# Side-chain changes in a minibinder against a mycobacterial anti-anti-sigma factor

A cysteine on an accessible strand marked the centre of the site on the target, an anti-anti-sigma factor from Mycobacteriaceae. Around it lay several arginines and a loop bearing an isoleucine. All structures and binding outcomes here were computed rather than measured.

Target sequence: MGITARIPAPKSPFRYGNPAIDCAGAEVHTRCRQLASVMSVTGVVDEHNVECLAERARHCVIPEKAFILDLTAVTAFAKAGVDLLDAIDQACYDRGVEWSLVAGDAIAHALIAHTEDPQLPITRSVAEALHHFSDVVDERRRLLPILTKSA

Starting binder, 91 residues: MRVLEYTENYAELEAEGIEVAERREGDMVIINVRYRGVIYRQEEERKLLSIEGFVYFAVQYLINDLGLKDEEEIERLRRVLREAFRRMMAR

In the starting model, binder Arg41 and Glu43 formed backbone hydrogen bonds with that cysteine, Cys32, pairing strand with strand, while a binder helix lay across target His59 and Ile62. Each trial changed the parent sequence, meaning the best design up to that point, and was compared with it.

## 1. Phe57Met

With Phe57Met applied, binding was predicted to strengthen greatly. On the binder helix, phenylalanine had touched target Ile62, Glu64 and Lys65. Methionine gave up Glu64 but reached Cys32 and Ser37, while binder Tyr56 gained contacts with target Ile62, Pro63 and Lys65. A flexible chain probably fitted between the target's strands and loop better than a rigid ring. The change was carried forward.

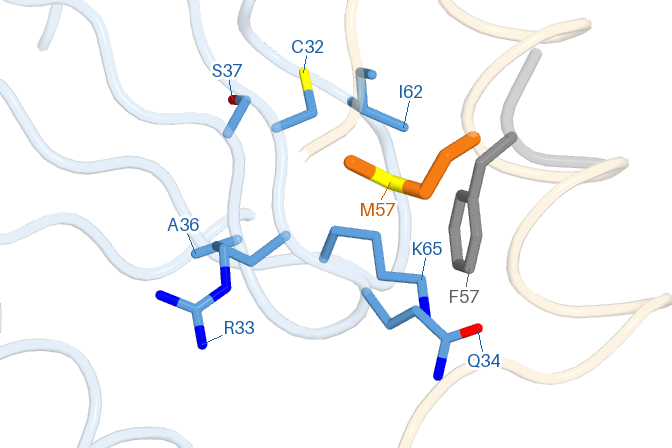
Phe57Met, with the old side chain in gray, the new one in orange, and target residues including Cys32, Ser37, Ile62 and Lys65 in blue. Here and below, any dashes link polar atoms that lie close in one sampled model; the description keeps to bonds found in a majority of the models.

## 2. Tyr61Arg

Against the parent sequence, Tyr61Arg lost heavily on predicted binding. The helix tyrosine had rested on target Ile62, and the variant could not be placed reliably. A positive charge near target Arg56 may have been unfavorable. Tyrosine stayed.

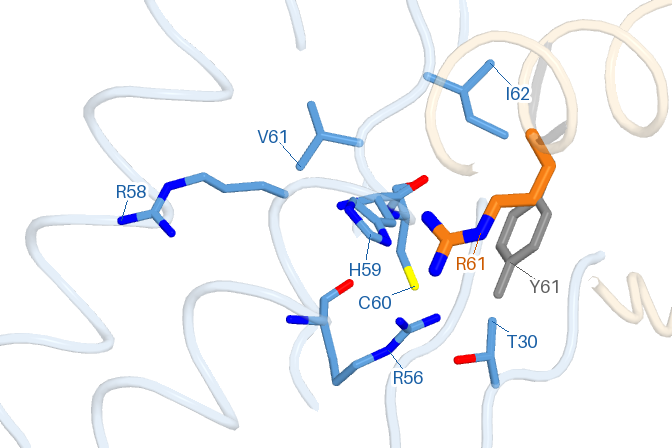
Tyr61Arg laid onto the parent's pose, near target Thr30, Arg56, His59 and Ile62.

## 3. Asp65Ile

Asp65Ile gave a binder expected to bind far more weakly than its parent. From the helix, aspartate had made a salt bridge with target Arg56 and a hydrogen bond to His59. Isoleucine, which can form neither, merely leaned on His59, and binder Tyr56 and Asn64 also lost contacts. New contacts at target Arg15 and Gln34 apparently could not compensate, and the change was dropped.

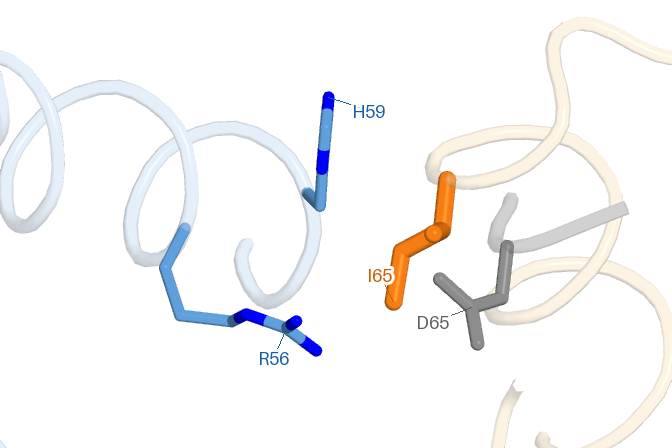
Asp65Ile beside target Arg56 and His59.

## 4. Val20Asp

When Val20Asp was introduced, modelled binding weakened sharply. This strand valine had only grazed target Phe14, too little to explain why the variant had no dependable pose. Aspartate is a poor strand former and may have unsettled the binder's sheet. Valine was retained.

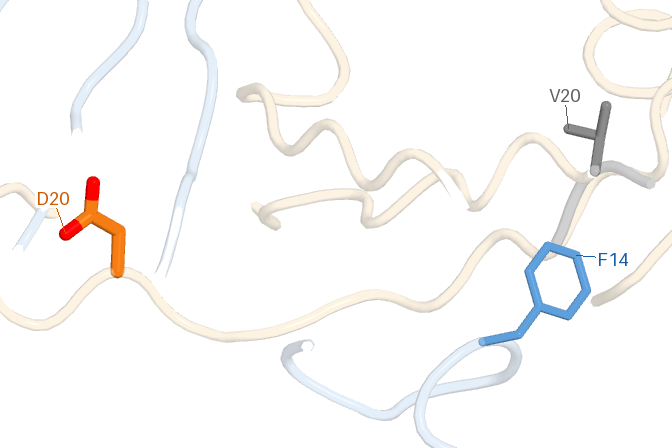
Val20Asp superimposed on the parent's pose, with target Phe14.

## 5. Ser50Asn

Ser50Asn roughly tied with the parent sequence on predicted binding. Both small polar residues hydrogen-bonded from a binder loop to target Gln34, suggesting that either suited the position. At target Arg15, binder Glu5 and Tyr10 gained contacts as Glu12 lost its salt bridge. The parent was kept.

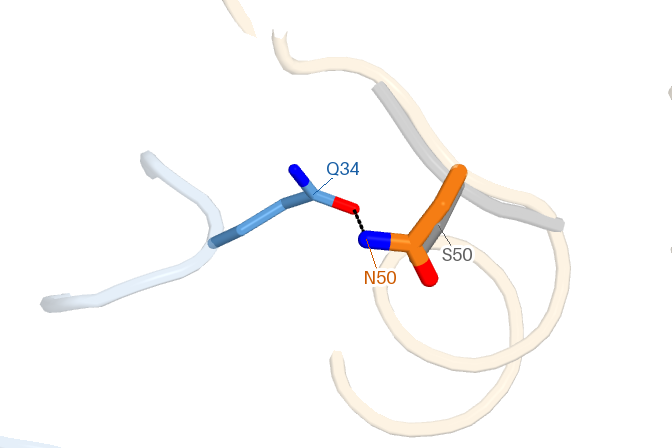
Ser50Asn next to target Gln34.

## 6. Tyr40Met

The Tyr40Met binder was computed to bind more strongly than its parent. On the pairing strand, methionine lay against target Cys32 as tyrosine had. Binder Gln42 now touched Cys32 too, while Glu5 formed a salt bridge with target Arg15 and Tyr10 settled against that arginine. The slimmer side chain may have let the strands sit together more comfortably. This became the parent sequence.

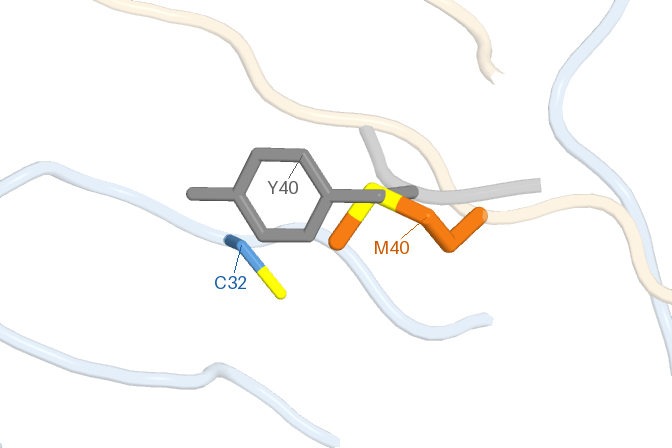
Tyr40Met with target Cys32.

## 7. Tyr10Val and Met57Tyr

With Tyr10Val and Met57Tyr applied together, binding was expected to weaken. Strand residue Tyr10 had hydrogen-bonded to target Arg15 and lain against it, whereas valine made no lasting contact. Tyr57 touched target Cys32, Ser37 and Ile62 but not Lys65, and binder Met40 came away from Cys32. Either change could have been responsible, and neither was kept.

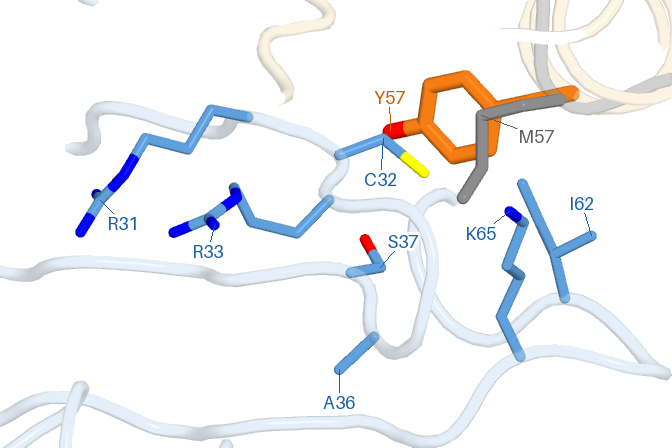
Met57Tyr among target Cys32, Ser37, Ile62 and Lys65.

## 8. Tyr61Arg

Against the parent sequence that now carried Met40, Tyr61Arg fell far behind on predicted binding. Here the tyrosine had touched target Thr30 and hydrogen-bonded to Arg56. Arginine again left the pose uncertain, consistent with repulsion from Arg56 or a poor fit for its long side chain. It was rejected.

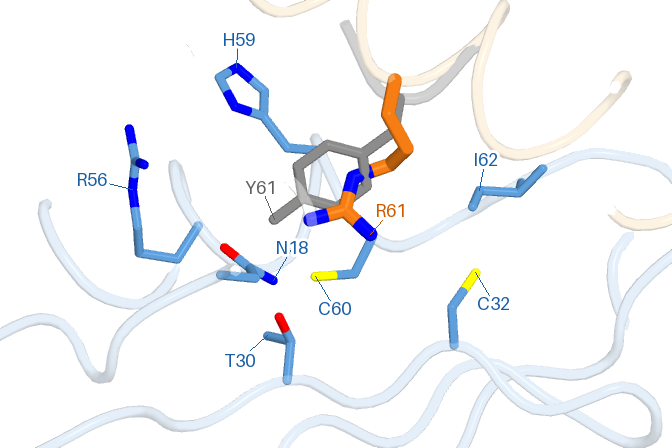
Tyr61Arg near target Thr30, Arg56, His59 and Ile62.

## 9. Arg23Leu

Arg23Leu produced a binder predicted to hold the target much more weakly. The strand arginine had lain against target Tyr16, and no reliable arrangement emerged with leucine. A shorter, branched side chain perhaps could not replace arginine's reach or the attraction of its charged group for an aromatic ring. Arginine remained.

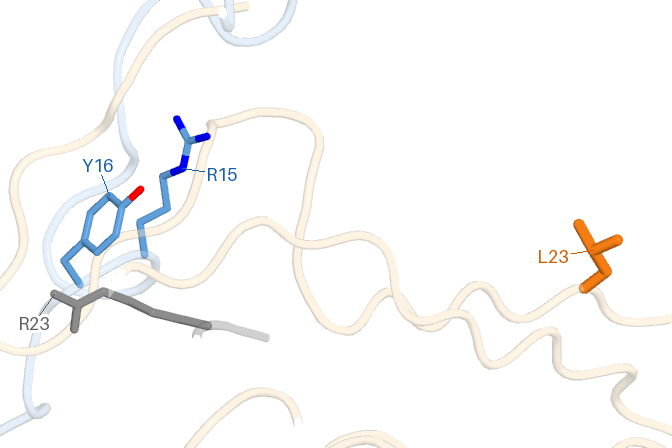
Arg23Leu overlaid on the parent's pose, beside target Arg15 and Tyr16.

## 10. Asp65Glu

When Asp65Glu was applied, computed binding dropped steeply. Glutamate preserved the salt bridge with target Arg56, but touched His59 without the hydrogen bond, and the binder shifted on the target. Taken with the isoleucine result, this suggested that the position needed aspartate's short reach as well as its charge. The change was discarded.

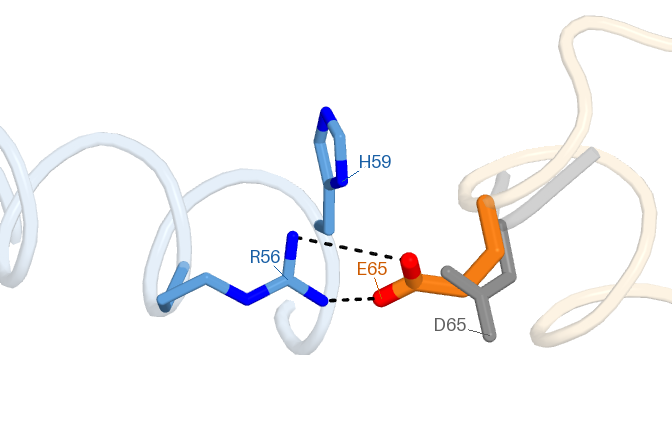
Asp65Glu with target Arg56 and His59.

## 11. Leu49Pro

Compared with the parent sequence, Leu49Pro lost by a wide margin on modelled binding. The loop leucine had only brushed target Gln34, and proline made no persistent contact. On the helix, binder Met57 lost target Ile62, and Tyr61 lost its hydrogen bond to target Arg56. Proline's constrained backbone may have altered how the loop positioned the helix. Leucine stayed.

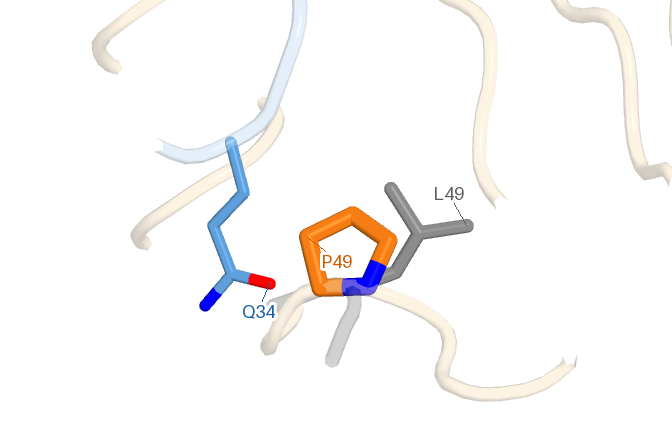
Leu49Pro near target Gln34.

## 12. Glu44Trp

The Glu44Trp binder was expected to bind more weakly than its parent. From the pairing strand, glutamate had formed a salt bridge with target Arg33 and a hydrogen bond to the backbone of Gln34. Tryptophan kept only the packing against Gln34, and binder Gln42 lost target Cys32. Bulk seemed a poor substitute for those polar bonds, and the change was dropped.

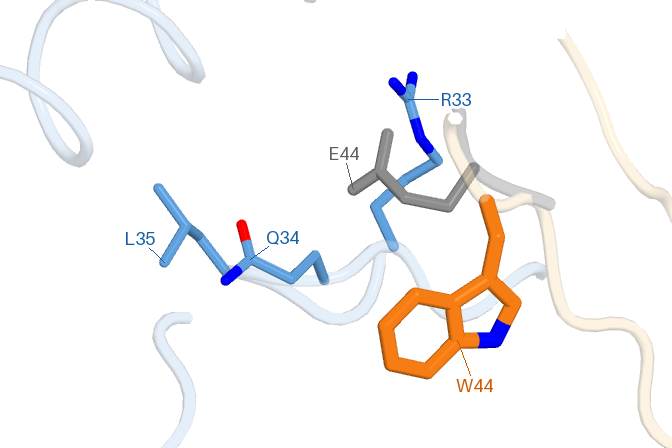
Glu44Trp beside target Arg33, Gln34 and Leu35.

## 13. Glu19Leu and Gln60Phe

With Glu19Leu and Gln60Phe both in place, predicted binding weakened greatly. Strand residue Glu19 had touched target Phe14, and helix residue Gln60 had touched target Ile62. Although both replacements offered hydrophobic groups to hydrophobic partners, the variant had no trustworthy pose, so contacts could not show which did the harm. Neither was retained.

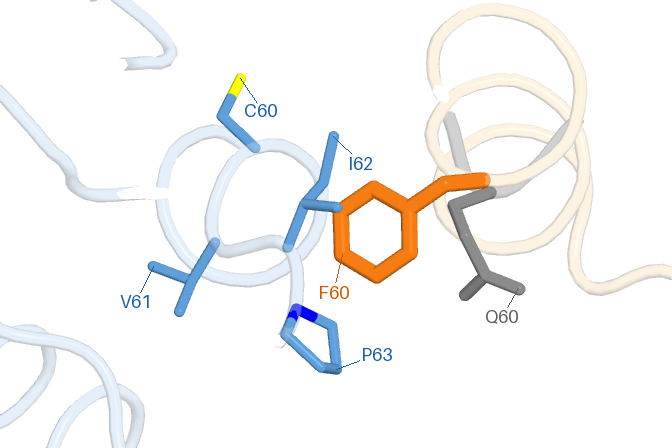
Gln60Phe laid onto the parent's pose, near target Val61, Ile62 and Pro63.

## 14. Gly53Thr

Against the parent sequence, Gly53Thr won on predicted binding. Glycine had made no stable contact from this helix position, whereas threonine rested on target Gln34. Binder Leu49 and Ser50 also gained contacts with Gln34, and Met57 reached target Ser37. The small side chain probably filled a gap and steadied the adjoining loop. It was carried forward.

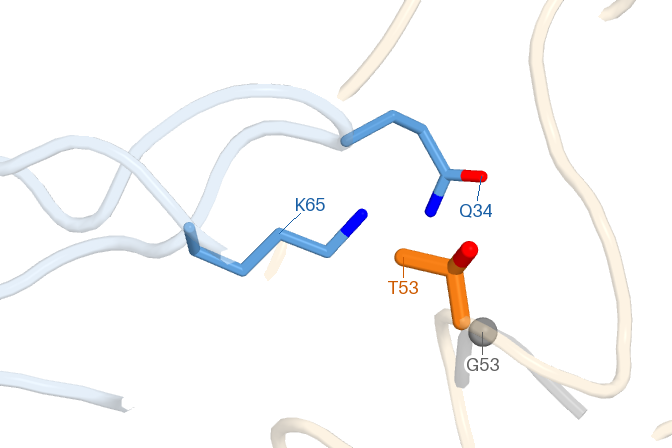
Gly53Thr with target Gln34 and Lys65.

## 15. Gln42Met and Tyr61Ser

Gln42Met with Tyr61Ser gave a binder computed to bind more strongly than its parent. On the pairing strand, methionine kept glutamine's contact with target Cys32 and added Arg33. Serine made no regular contact, giving up tyrosine's hydrogen bond to target Arg56. Binder Tyr10 and Glu12 gained polar bonds to target Arg15, and Asn32 to the backbone of target Gly17, although Leu49 left target Gln34. Broader packing by methionine was a plausible cause, but neither change was tested alone. Both entered the parent sequence.

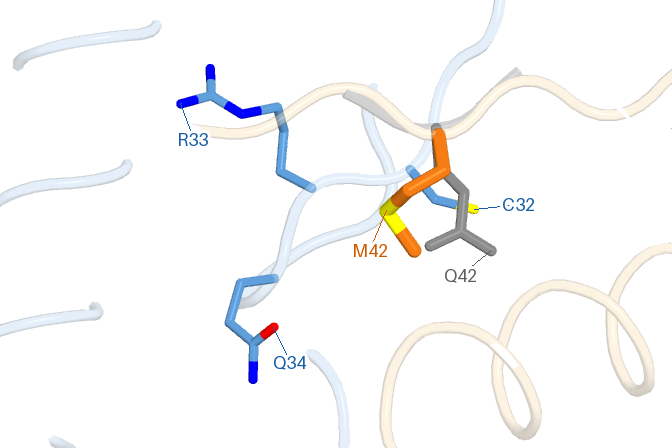
Gln42Met alongside target Cys32, Arg33 and Gln34.

## 16. Met57Tyr

When Met57Tyr was applied alone, binding was predicted to weaken sharply. Tyrosine kept target Cys32 and Ile62 but lost Ser37 and Lys65. Binder Met40 also separated from target Cys32, and Met42 from target Arg33. Like the original phenylalanine, the ring seemed to fit this space poorly, perhaps crowding the neighboring strand. Methionine stayed.

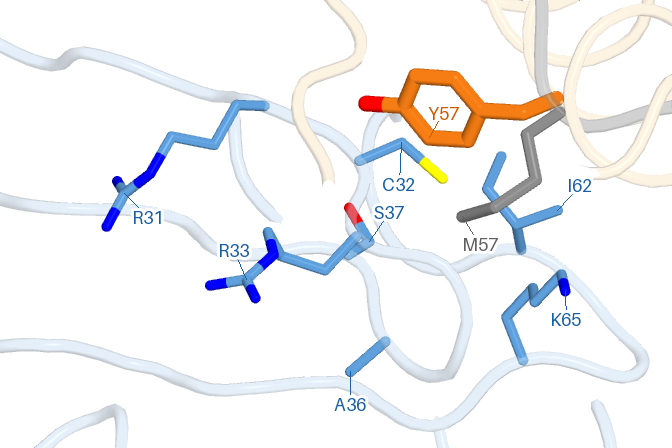
Met57Tyr amid target Cys32, Arg33, Ser37, Ile62 and Lys65.

## 17. Ile39Trp

Ile39Trp came out about level with the parent sequence on modelled binding. On the pairing strand, tryptophan kept isoleucine's contacts with target Phe14 and Pro19 and added Gly17. However, binder Tyr10 and Glu12 lost polar bonds to target Arg15, as did Arg23 to the backbone of target Tyr16. Gains and losses may have cancelled, and isoleucine was kept.

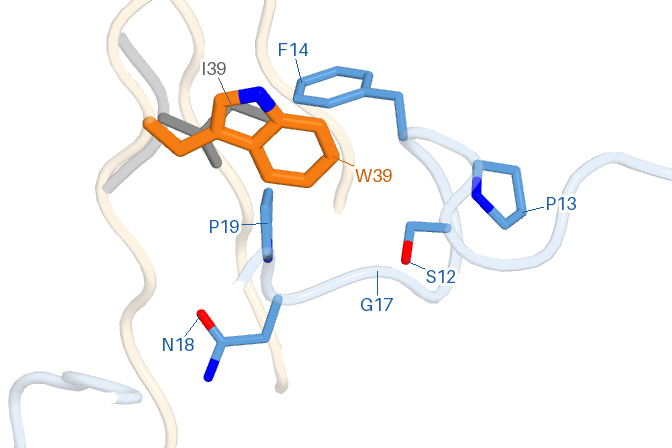
Ile39Trp near target Phe14, Gly17 and Pro19.

## 18. Glu44Ile

The Glu44Ile binder was expected to bind far more weakly than its parent. Isoleucine could not reproduce glutamate's salt bridge with target Arg33 or its hydrogen bond to the Gln34 backbone, and the variant's placement was uncertain. As with tryptophan, losing that polar chemistry was the likely cost. The change was rejected.

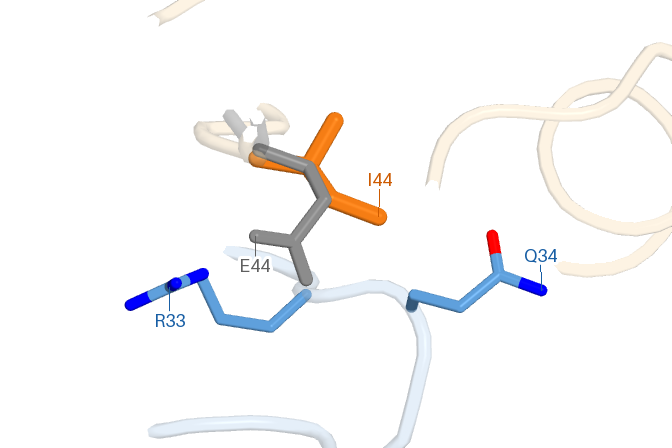
Glu44Ile superimposed on the parent's pose, beside target Arg33 and Gln34.

## What the predictions favored

The best design of the series came from trial 15 and carried Tyr40Met, Gln42Met, Gly53Thr, Phe57Met and Tyr61Ser. It ranked far above the start on predicted binding, and its interface was modelled with confidence.

Final sequence: MRVLEYTENYAELEAEGIEVAERREGDMVIINVRYRGVIMRMEEERKLLSIETFVYMAVQSLINDLGLKDEEEIERLRRVLREAFRRMMAR

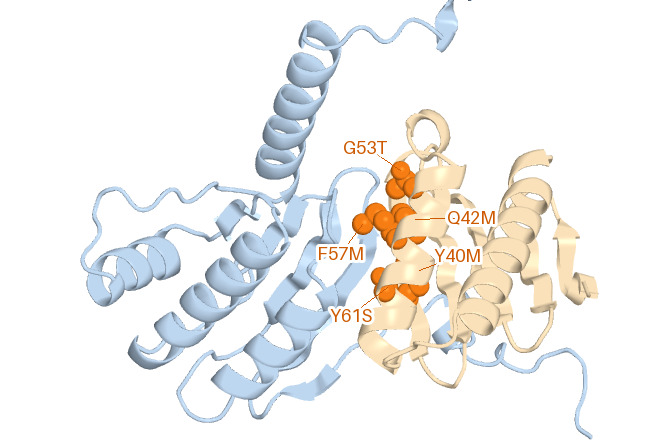
The whole final complex, with the target in pale blue, the binder in pale orange and the side chains that differ from the start as orange spheres.

The predictions favored a binder that paired its backbone with target Cys32 through Arg41 and Glu43, and surrounded the cysteine with flexible, nonpolar side chains. Methionine outranked the aromatic residues tried at binder positions 40 and 57, while support for Met42 came only jointly with Ser61. Small polar residues suited target Gln34: threonine at binder position 53, and serine or asparagine at 50.

Around that centre, the models preferred acids facing the target's arginines, with binder Glu44 at Arg33 and Asp65 at Arg56 and His59, where even glutamate fell far short. The binder's sheet covered target Phe14, Arg15 and Tyr16, with arginine favored over leucine at binder position 23 and no clear gain from extra bulk at 39.

The binder changes to avoid, on these predictions, were aromatic rings at 57, hydrophobic replacements for the acids at 44 and 65, and arginine at 61. Aspartate at strand position 20 and proline at loop position 49 were also strongly disfavored, which suggested that residues with little target contact still mattered for holding the interface in shape.